# Substitutions in a minibinder against replication factor A protein 3

The target is replication factor A protein 3 from *Vitrella brassicaformis*, a subunit of the complex that coats single-stranded DNA. The sequence used may represent a single domain.

Target sequence: MQNIVPFPPRIPGSMLEDSDGCKVTILGEIVTTAGNNVTVRMSDGTSVVCGILADELPQGSKFIEFEGQVKKEGQTIKVIKDSGAKVRPLHDVDMAFMNRAINLTYNATLTHLYSLPQQQ

The binder is a helical miniprotein of 69 residues.

Starting design: QTAEEELDMLEKLIDDNDLSKKVKKAFKELLKEMRKYLKKKGPNNKKAEEQVRDFLKRLIVIIKKLIGQ

Computed backbone of the complex, before any changes:
Amino acid sequence: MQNIVPFPPRIPGSMLEDSDGCKVTILGEIVTTAGNNVTVRMSDGTSVVCGILADELPQGSKFIEFEGQVKKEGQTIKVIKDSGAKVRPLHDVDMAFMNRAINLTYNATLTHLYSLPQQQ
Amino acid sequence: QTAEEELDMLEKLIDDNDLSKKVKKAFKELLKEMRKYLKKKGPNNKKAEEQVRDFLKRLIVIIKKLIGQ
Repeated sequence: MQNIVPFPPRIPGSMLEDSDGCKVTILGEIVTTAGNNVTVRMSDGTSVVCGILADELPQGSKFIEFEGQVKKEGQTIKVIKDSGAKVRPLHDVDMAFMNRAINLTYNATLTHLYSLPQQQ
Repeated sequence: QTAEEELDMLEKLIDDNDLSKKVKKAFKELLKEMRKYLKKKGPNNKKAEEQVRDFLKRLIVIIKKLIGQ
């Protein structure tokens, strides 16, 4: 599934539990910043702590997008930004639209995989 | 160019290729939601246009990979 998309997929927050070790694209609203830990509210309302160096955060942006890797340590889930990846600032994101678009894209991709004939 | 033009091109790409009926329906529902959003926000809404085109840029890559292009 993840290998059919040529770049880290934008995922809904509900998929974080099942994505340990996966590369993903996080898109969301900055809620709080504490050192190198940024709490981001994802498209479905899920909050996730992200490891982003403080000097890599764009100033003045309410919303960000970045590529990272999901890390599950016990019950704690974080997303660590890939070294060298840029944090893209976003302005005035319509999260209700974005959430619906992300979920529809994900489901359409799964529908393709389910509908593939066995390798004949 | 415009998000609507890109949506039209993607819909044709989906229709013209040998994807299952279920898969075509799933992607067409996605395109329908993008059109609804643009209509709701009205003509010349630059931010809505940009958000849809951003999503379509990623979507066309996915669709082309699924159809082997």

The site centers on a target helix bearing Phe97, Met98, Arg100, Ala101 and Leu104, and continues toward His112. Beside it lie an acidic loop with Asp92 and Asp94 and an N-terminal stretch with Phe7 and Arg10. The binder meets this surface with its second and third helices.

Nothing here is measured in a laboratory: every structure and every effect is a computed prediction. Each round makes substitutions in the best design so far, called the parent, and is compared with it.

## Round 1: S20K/Q51N/F55A

Binder Ser20, in a loop, grazes target Ser115. In the third helix, Gln51 brushes the target's acidic loop and Phe97, while Phe55 rests on target Met98 and Ala101.

The combination is computed to be strongly unfavorable, and the parent stays. No reliable binding arrangement emerges. Alanine may leave too little nonpolar surface at position 55, but the three effects cannot be separated.

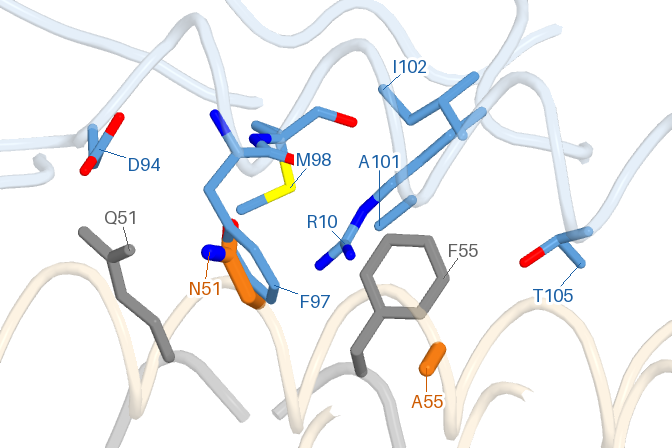
F55A and Q51N near target Phe97, Met98 and Ala101, overlaid on the parent's pose, with old side chains gray, new ones orange and target residues blue. In every panel, a dashed line is a polar contact in that particular model; the text follows the consensus of the predictions, so the two can differ.

## Round 2: V52Q/F55Y

Binder Val52 lies against target Phe97, and Phe55 covers the neighboring Met98 and Ala101.

This pair is computed to be highly unfavorable and is dropped. The variant cannot be placed on the target with confidence. Both substitutions bring polar groups to a nonpolar patch, where they may lose water without finding hydrogen-bond partners. Either could be responsible.

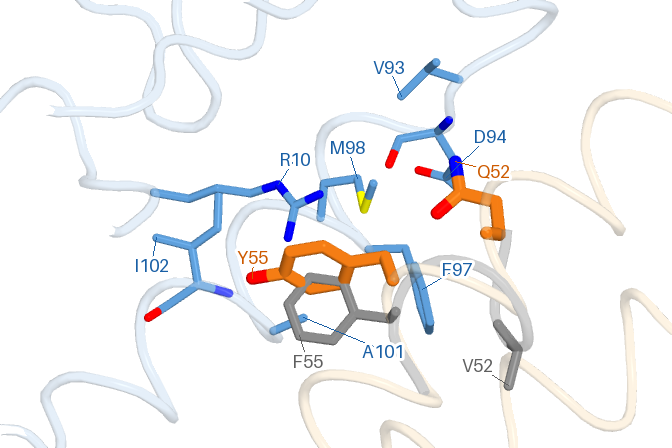
F55Y and V52Q with target Phe97, Met98 and Ala101.

## Round 3: Y37I

Tyr37, in the binder's second helix, hydrogen-bonds to target Asp94 and leans on both that residue and Phe97.

Isoleucine is computed to be very unfavorable, so tyrosine remains. The prediction yields no dependable complex. Although hydrophobic, isoleucine has neither the ring nor the hydroxyl, and probably cannot serve an aromatic neighbor and a carboxylate at once.

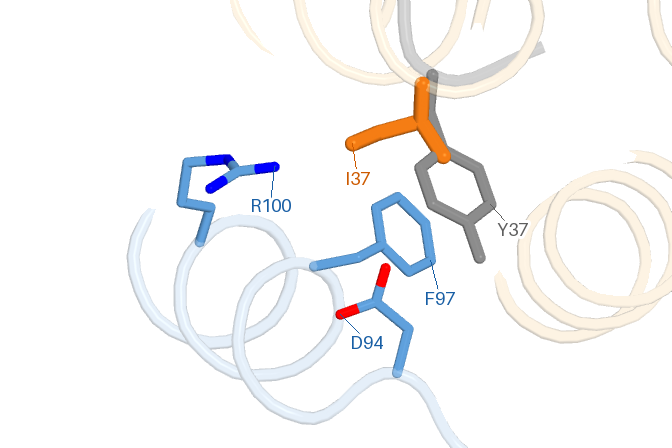
Y37I beside target Asp94, Phe97 and Arg100.

## Round 4: Q51N/L66I

Binder Gln51 makes only glancing contact with target residues 92 to 94 and Phe97. Leu66, near the end of the third helix, touches target His112.

Together the substitutions are computed to be favorable, and the variant becomes the parent. Asn51 hydrogen-bonds to the backbone of target Asp92 and Asp94 and sits against Phe97 and Met98, while Ile66 meets target Leu113. The pose shifts, bringing binder Ala26 and Phe27 onto target Leu110.

The shorter amide plausibly fits the loop backbone better, though neither substitution is tested alone. Its presence here also suggests that Q51N was not, by itself, the problem in round 1.

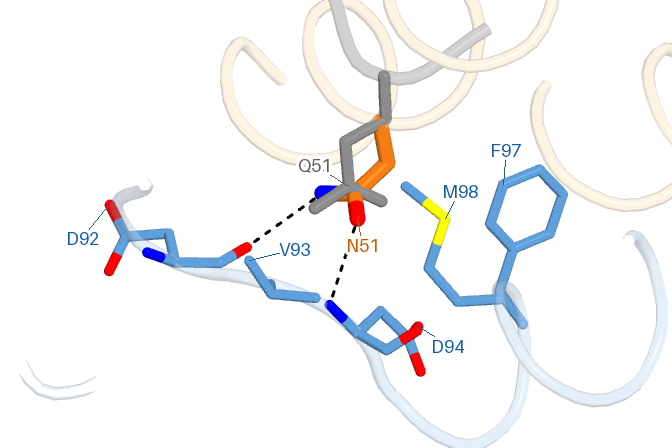
Q51N with target Asp92, Asp94, Phe97 and Met98.

## Round 5: E33N

Binder Glu33, in the second helix, forms a salt bridge with target Arg100 and lies alongside Leu104.

The change is computed to be strongly unfavorable and is not kept. No trustworthy pose is found. Asparagine is shorter and uncharged, so it likely gives up both the ion pair and some contact with the leucine.

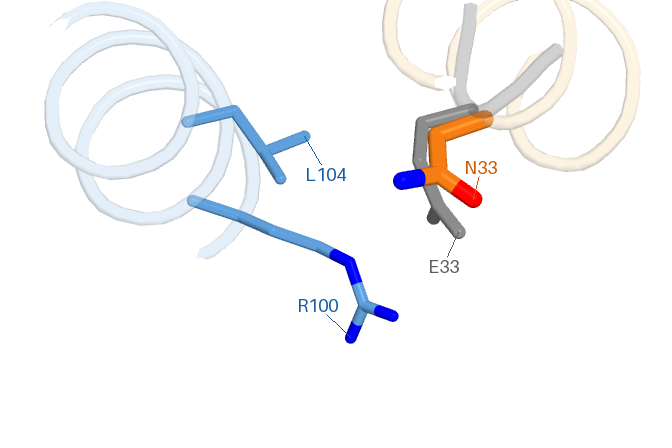
E33N near target Arg100 and Leu104, superimposed on the parent's pose.

## Round 6: L30D/E33K/K47L

Binder Leu30 and Glu33 both contact target Leu104, with Glu33 also paired to Arg100. Binder Lys47 lies against target Asp92 and Asp94.

All three together are computed to be highly unfavorable, leaving the parent in place. The binder has no convincing position on the target. Each substitution is a plausible mismatch: a carboxylate beside a leucine, a positive charge facing an arginine, and a hydrocarbon next to two aspartates. Their shares are unknown.

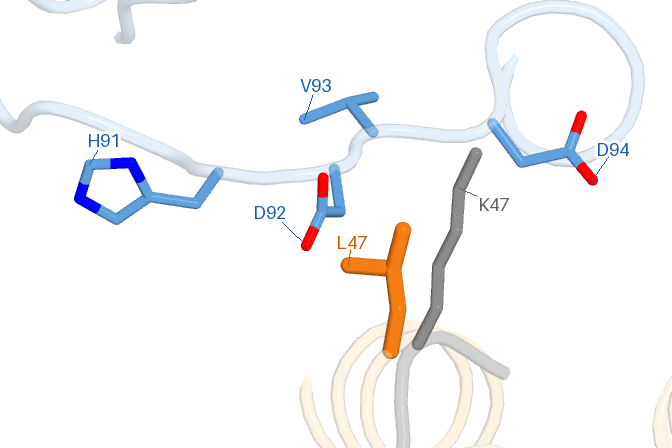
K47L beside target Asp92 and Asp94, shown in the parent's pose.

## Round 7: E50D

Glu50, in the binder's third helix, has no persistent contact with the target.

Shortening it to aspartate is computed to be favorable, and Asp50 is carried forward. The new residue keeps the negative charge and makes no lasting contact either, so the contacts do not explain the gain.

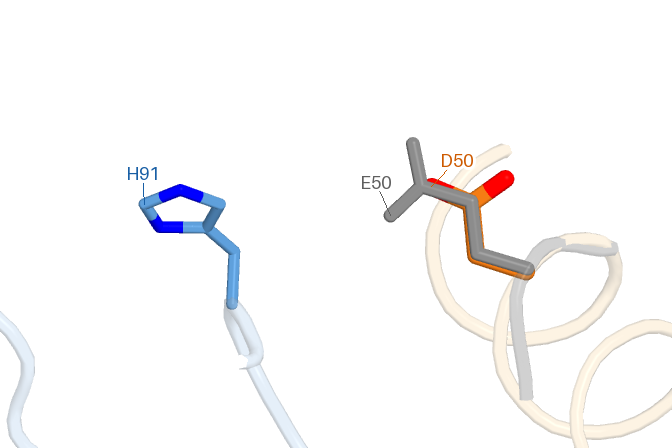
E50D with target His91.

## Round 8: V23P

Binder Val23, early in the second helix, only skims target Thr109.

Proline is computed to be neutral, and the parent keeps valine. Pro23 has no stable target contact. There is little interaction to lose in this pose, and proline is often tolerated near the start of a helix, which may account for the result.

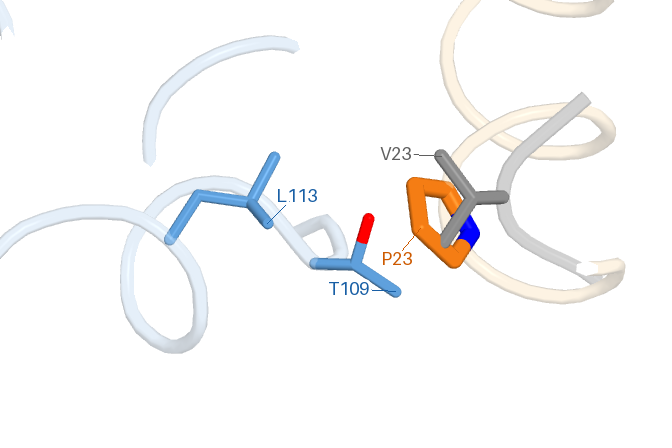
V23P near target Thr109 and Leu113.

## Round 9: Y37V

Binder Tyr37 still donates its hydrogen bond to target Asp94 and rests against Phe97.

Valine is computed to be severely unfavorable and is discarded. As with isoleucine, no reliable complex forms in the prediction. Two branched aliphatic residues now point to a need for tyrosine's reach, ring or hydroxyl, without distinguishing among them.

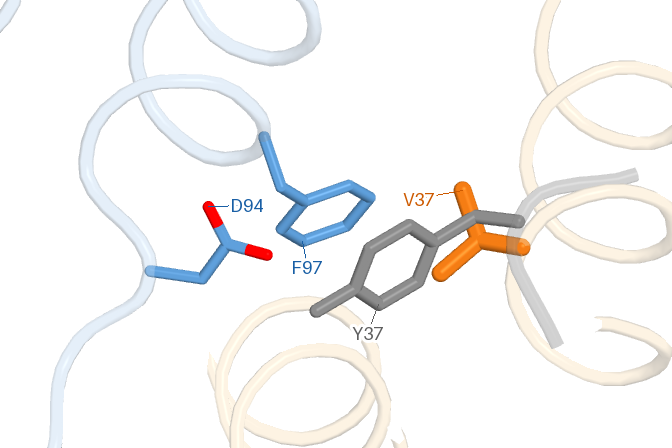
Y37V with target Asp94 and Phe97, placed on the parent's pose.

## Round 10: L13M/F55V/V61P

Leu13, in the binder's first helix, makes no regular target contact. Binder Phe55 now touches target Ala101, and Val61 lies on target Pro6 and Phe7.

This set is computed to be favorable and gives the next parent. Met13 stays off the interface, and Pro61 retains contact with target Phe7. Val55 reaches target Phe97, Met98 and Ala101, while binder Leu30 gains Ala101 as Met34 loses it.

A compact nonpolar residue at 55 may let the helices settle together more snugly, although the credit belongs to the set. Evidently this position does not require a ring.

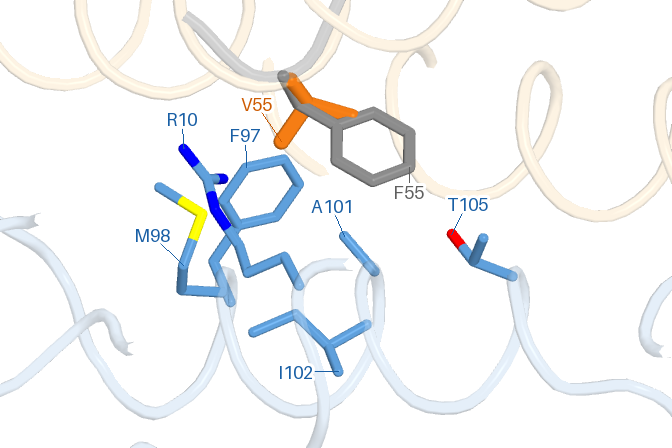
F55V among target Phe97, Met98 and Ala101.

## Round 11: A26Q

Binder Ala26, in the second helix, sits against target Thr109 and Leu110.

The effect of glutamine is computed to be negligible, so alanine stays. Gln26 contacts target Asn107 and Ala108 instead. Elsewhere, binder Lys65 gains target Val5, while binder Phe27 loses target Leu113. This edge of the site seems able to trade one set of contacts for another.

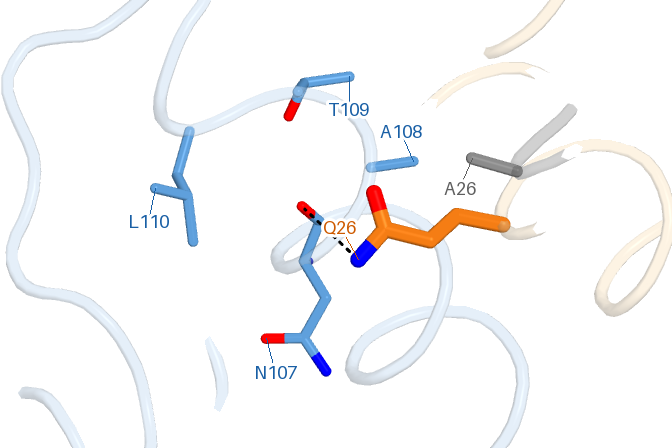
A26Q with target Asn107, Ala108, Thr109 and Leu110.

## Round 12: V55Q

Binder Val55 occupies the patch formed by target Phe97, Met98 and Ala101.

Glutamine is computed to be unfavorable here, and valine is retained. Gln55 touches the same three residues and adds a hydrogen bond to target Arg10. That bond apparently does not repay the cost of putting an amide in nonpolar surroundings: an extra interaction need not make a better design.

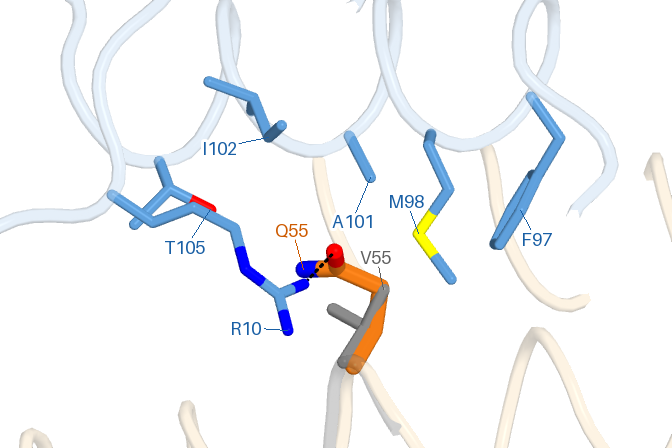
V55Q with target Arg10, Phe97, Met98 and Ala101.

## Round 13: A26Y/R58L/I62M

Binder Ala26 contacts target Thr109 and Leu110, and binder Ile62 contacts target Val5, Phe7 and Tyr114. Binder Arg58 lies along target Phe7 and Arg10, despite the latter's like charge. It also hydrogen-bonds to target Thr25 and the Pro8 backbone and forms a salt bridge with target Glu65.

The triple substitution is computed to be strongly unfavorable, and the parent is unchanged. The pose moves: Leu58 touches only target Met98, Met62 turns to target Thr105, Leu110 and Tyr114, and Tyr26 meets target Leu104, Asn107 and Leu110. Loss of the arginine's polar network is a likely contributor, but the other substitutions may matter too.

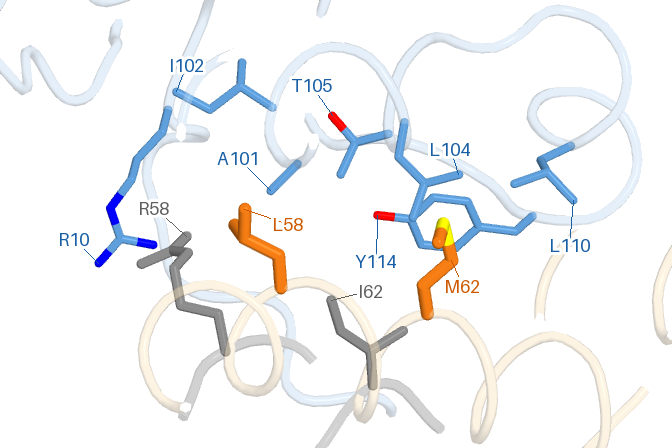
R58L and I62M with target Arg10, Thr105, Leu110 and Tyr114.

## Round 14: K40E

Lys40, in the binder's second helix, has no sustained contact with the target.

Reversing its charge is computed to be favorable, and Glu40 joins the parent. The glutamate also stays clear of the target. Farther away, binder Val23 regains target Thr111 and His112, and Ala26 regains Ala108, while binder Ala26 and Phe27 leave target Leu110. The effect may be indirect, since no contact at position 40 accounts for it.

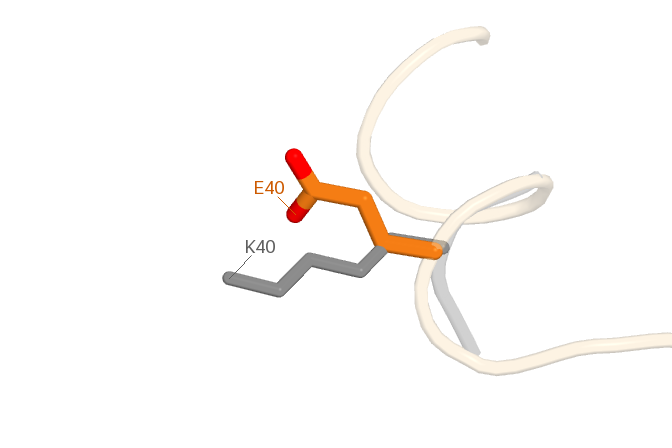
K40E, with no target residue close enough to be drawn.

## Round 15: V55D

In this parent, binder Val55 continues to nestle against target Phe97, Met98 and Ala101.

Aspartate is computed to be very unfavorable and is rejected. Asp55 forms a salt bridge with target Arg10 but abandons all three nonpolar contacts. Binder Val23 and Ala26 also lose the contacts they had just recovered. As with glutamine, reaching the arginine seems a poor exchange for hydrophobic packing, and a full charge is probably costlier to bury than an amide.

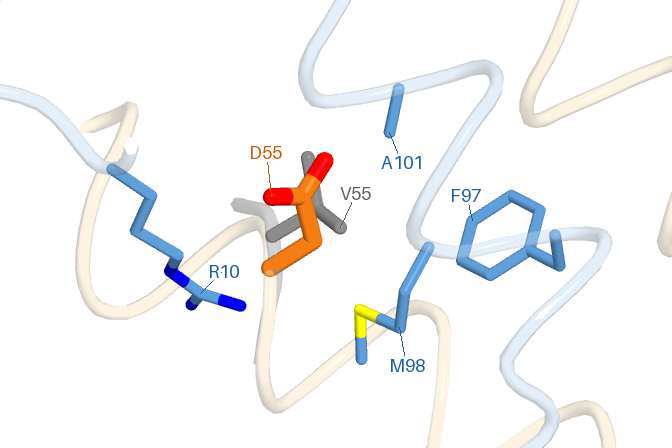
V55D near target Arg10, Phe97, Met98 and Ala101.

## Round 16: E29Q

Binder Glu29, in the second helix, makes marginal contact with target Leu104.

Removing its charge is computed to be neutral, and the parent stands. Gln29 lies more firmly against the leucine, to no evident benefit. Unlike Glu33, this glutamate has no salt bridge to the target to lose, which may explain the tolerance.

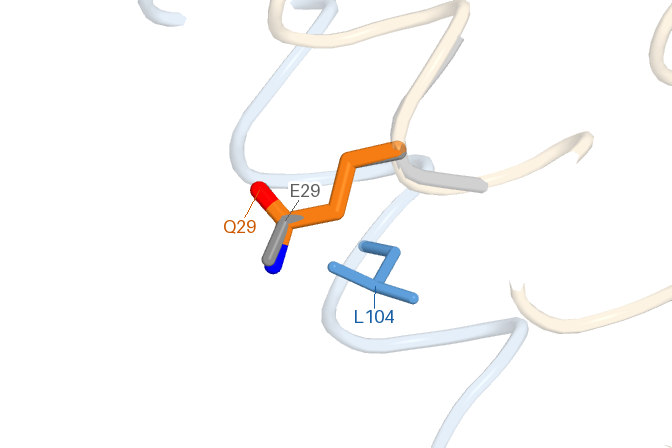
E29Q beside target Leu104.

## The resulting design

The best design is the round 14 variant, carrying L13M/K40E/E50D/Q51N/F55V/V61P/L66I. It is computed to be far more favorable than the start, with a confidently predicted interface.

Final design: QTAEEELDMLEKMIDDNDLSKKVKKAFKELLKEMRKYLKEKGPNNKKAEDNVRDVLKRLIPIIKKIIGQ

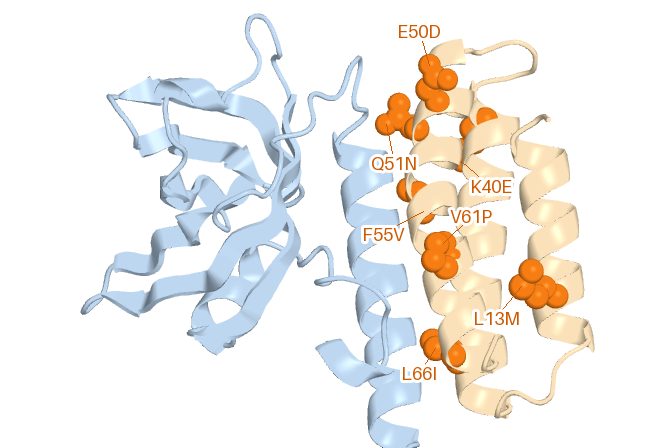
The final complex, with the target pale blue, the binder pale orange and side chains that differ from the start shown as orange spheres.

## What the predictions favor

The predictions favor a nonpolar center over target Phe97, Met98, Ala101 and Leu104, supplied by binder Leu30, Met34, Val52 and Val55. The evidence is clearest at position 55, where compact, hydrophobic valine outperforms glutamine and aspartate even though both reach target Arg10.

Around this center they favor matched polar groups. Single substitutions support binder Tyr37 against target Asp94 and Phe97, and binder Glu33 opposite target Arg100. Combined substitutions give weaker support to a short amide at 51 for the acidic loop's backbone, lysine at 47 beside its aspartates, and arginine at 58 for target Pro8, Thr25 and Glu65. Binder positions 23, 26 and 29 tolerate the single substitutions tried, while the gains from Glu40 and Asp50 have no direct structural explanation.

On these predictions, the changes to avoid are polar or charged groups in the nonpolar center, branched aliphatic replacements for Tyr37, and loss of the long acidic side chain at 33.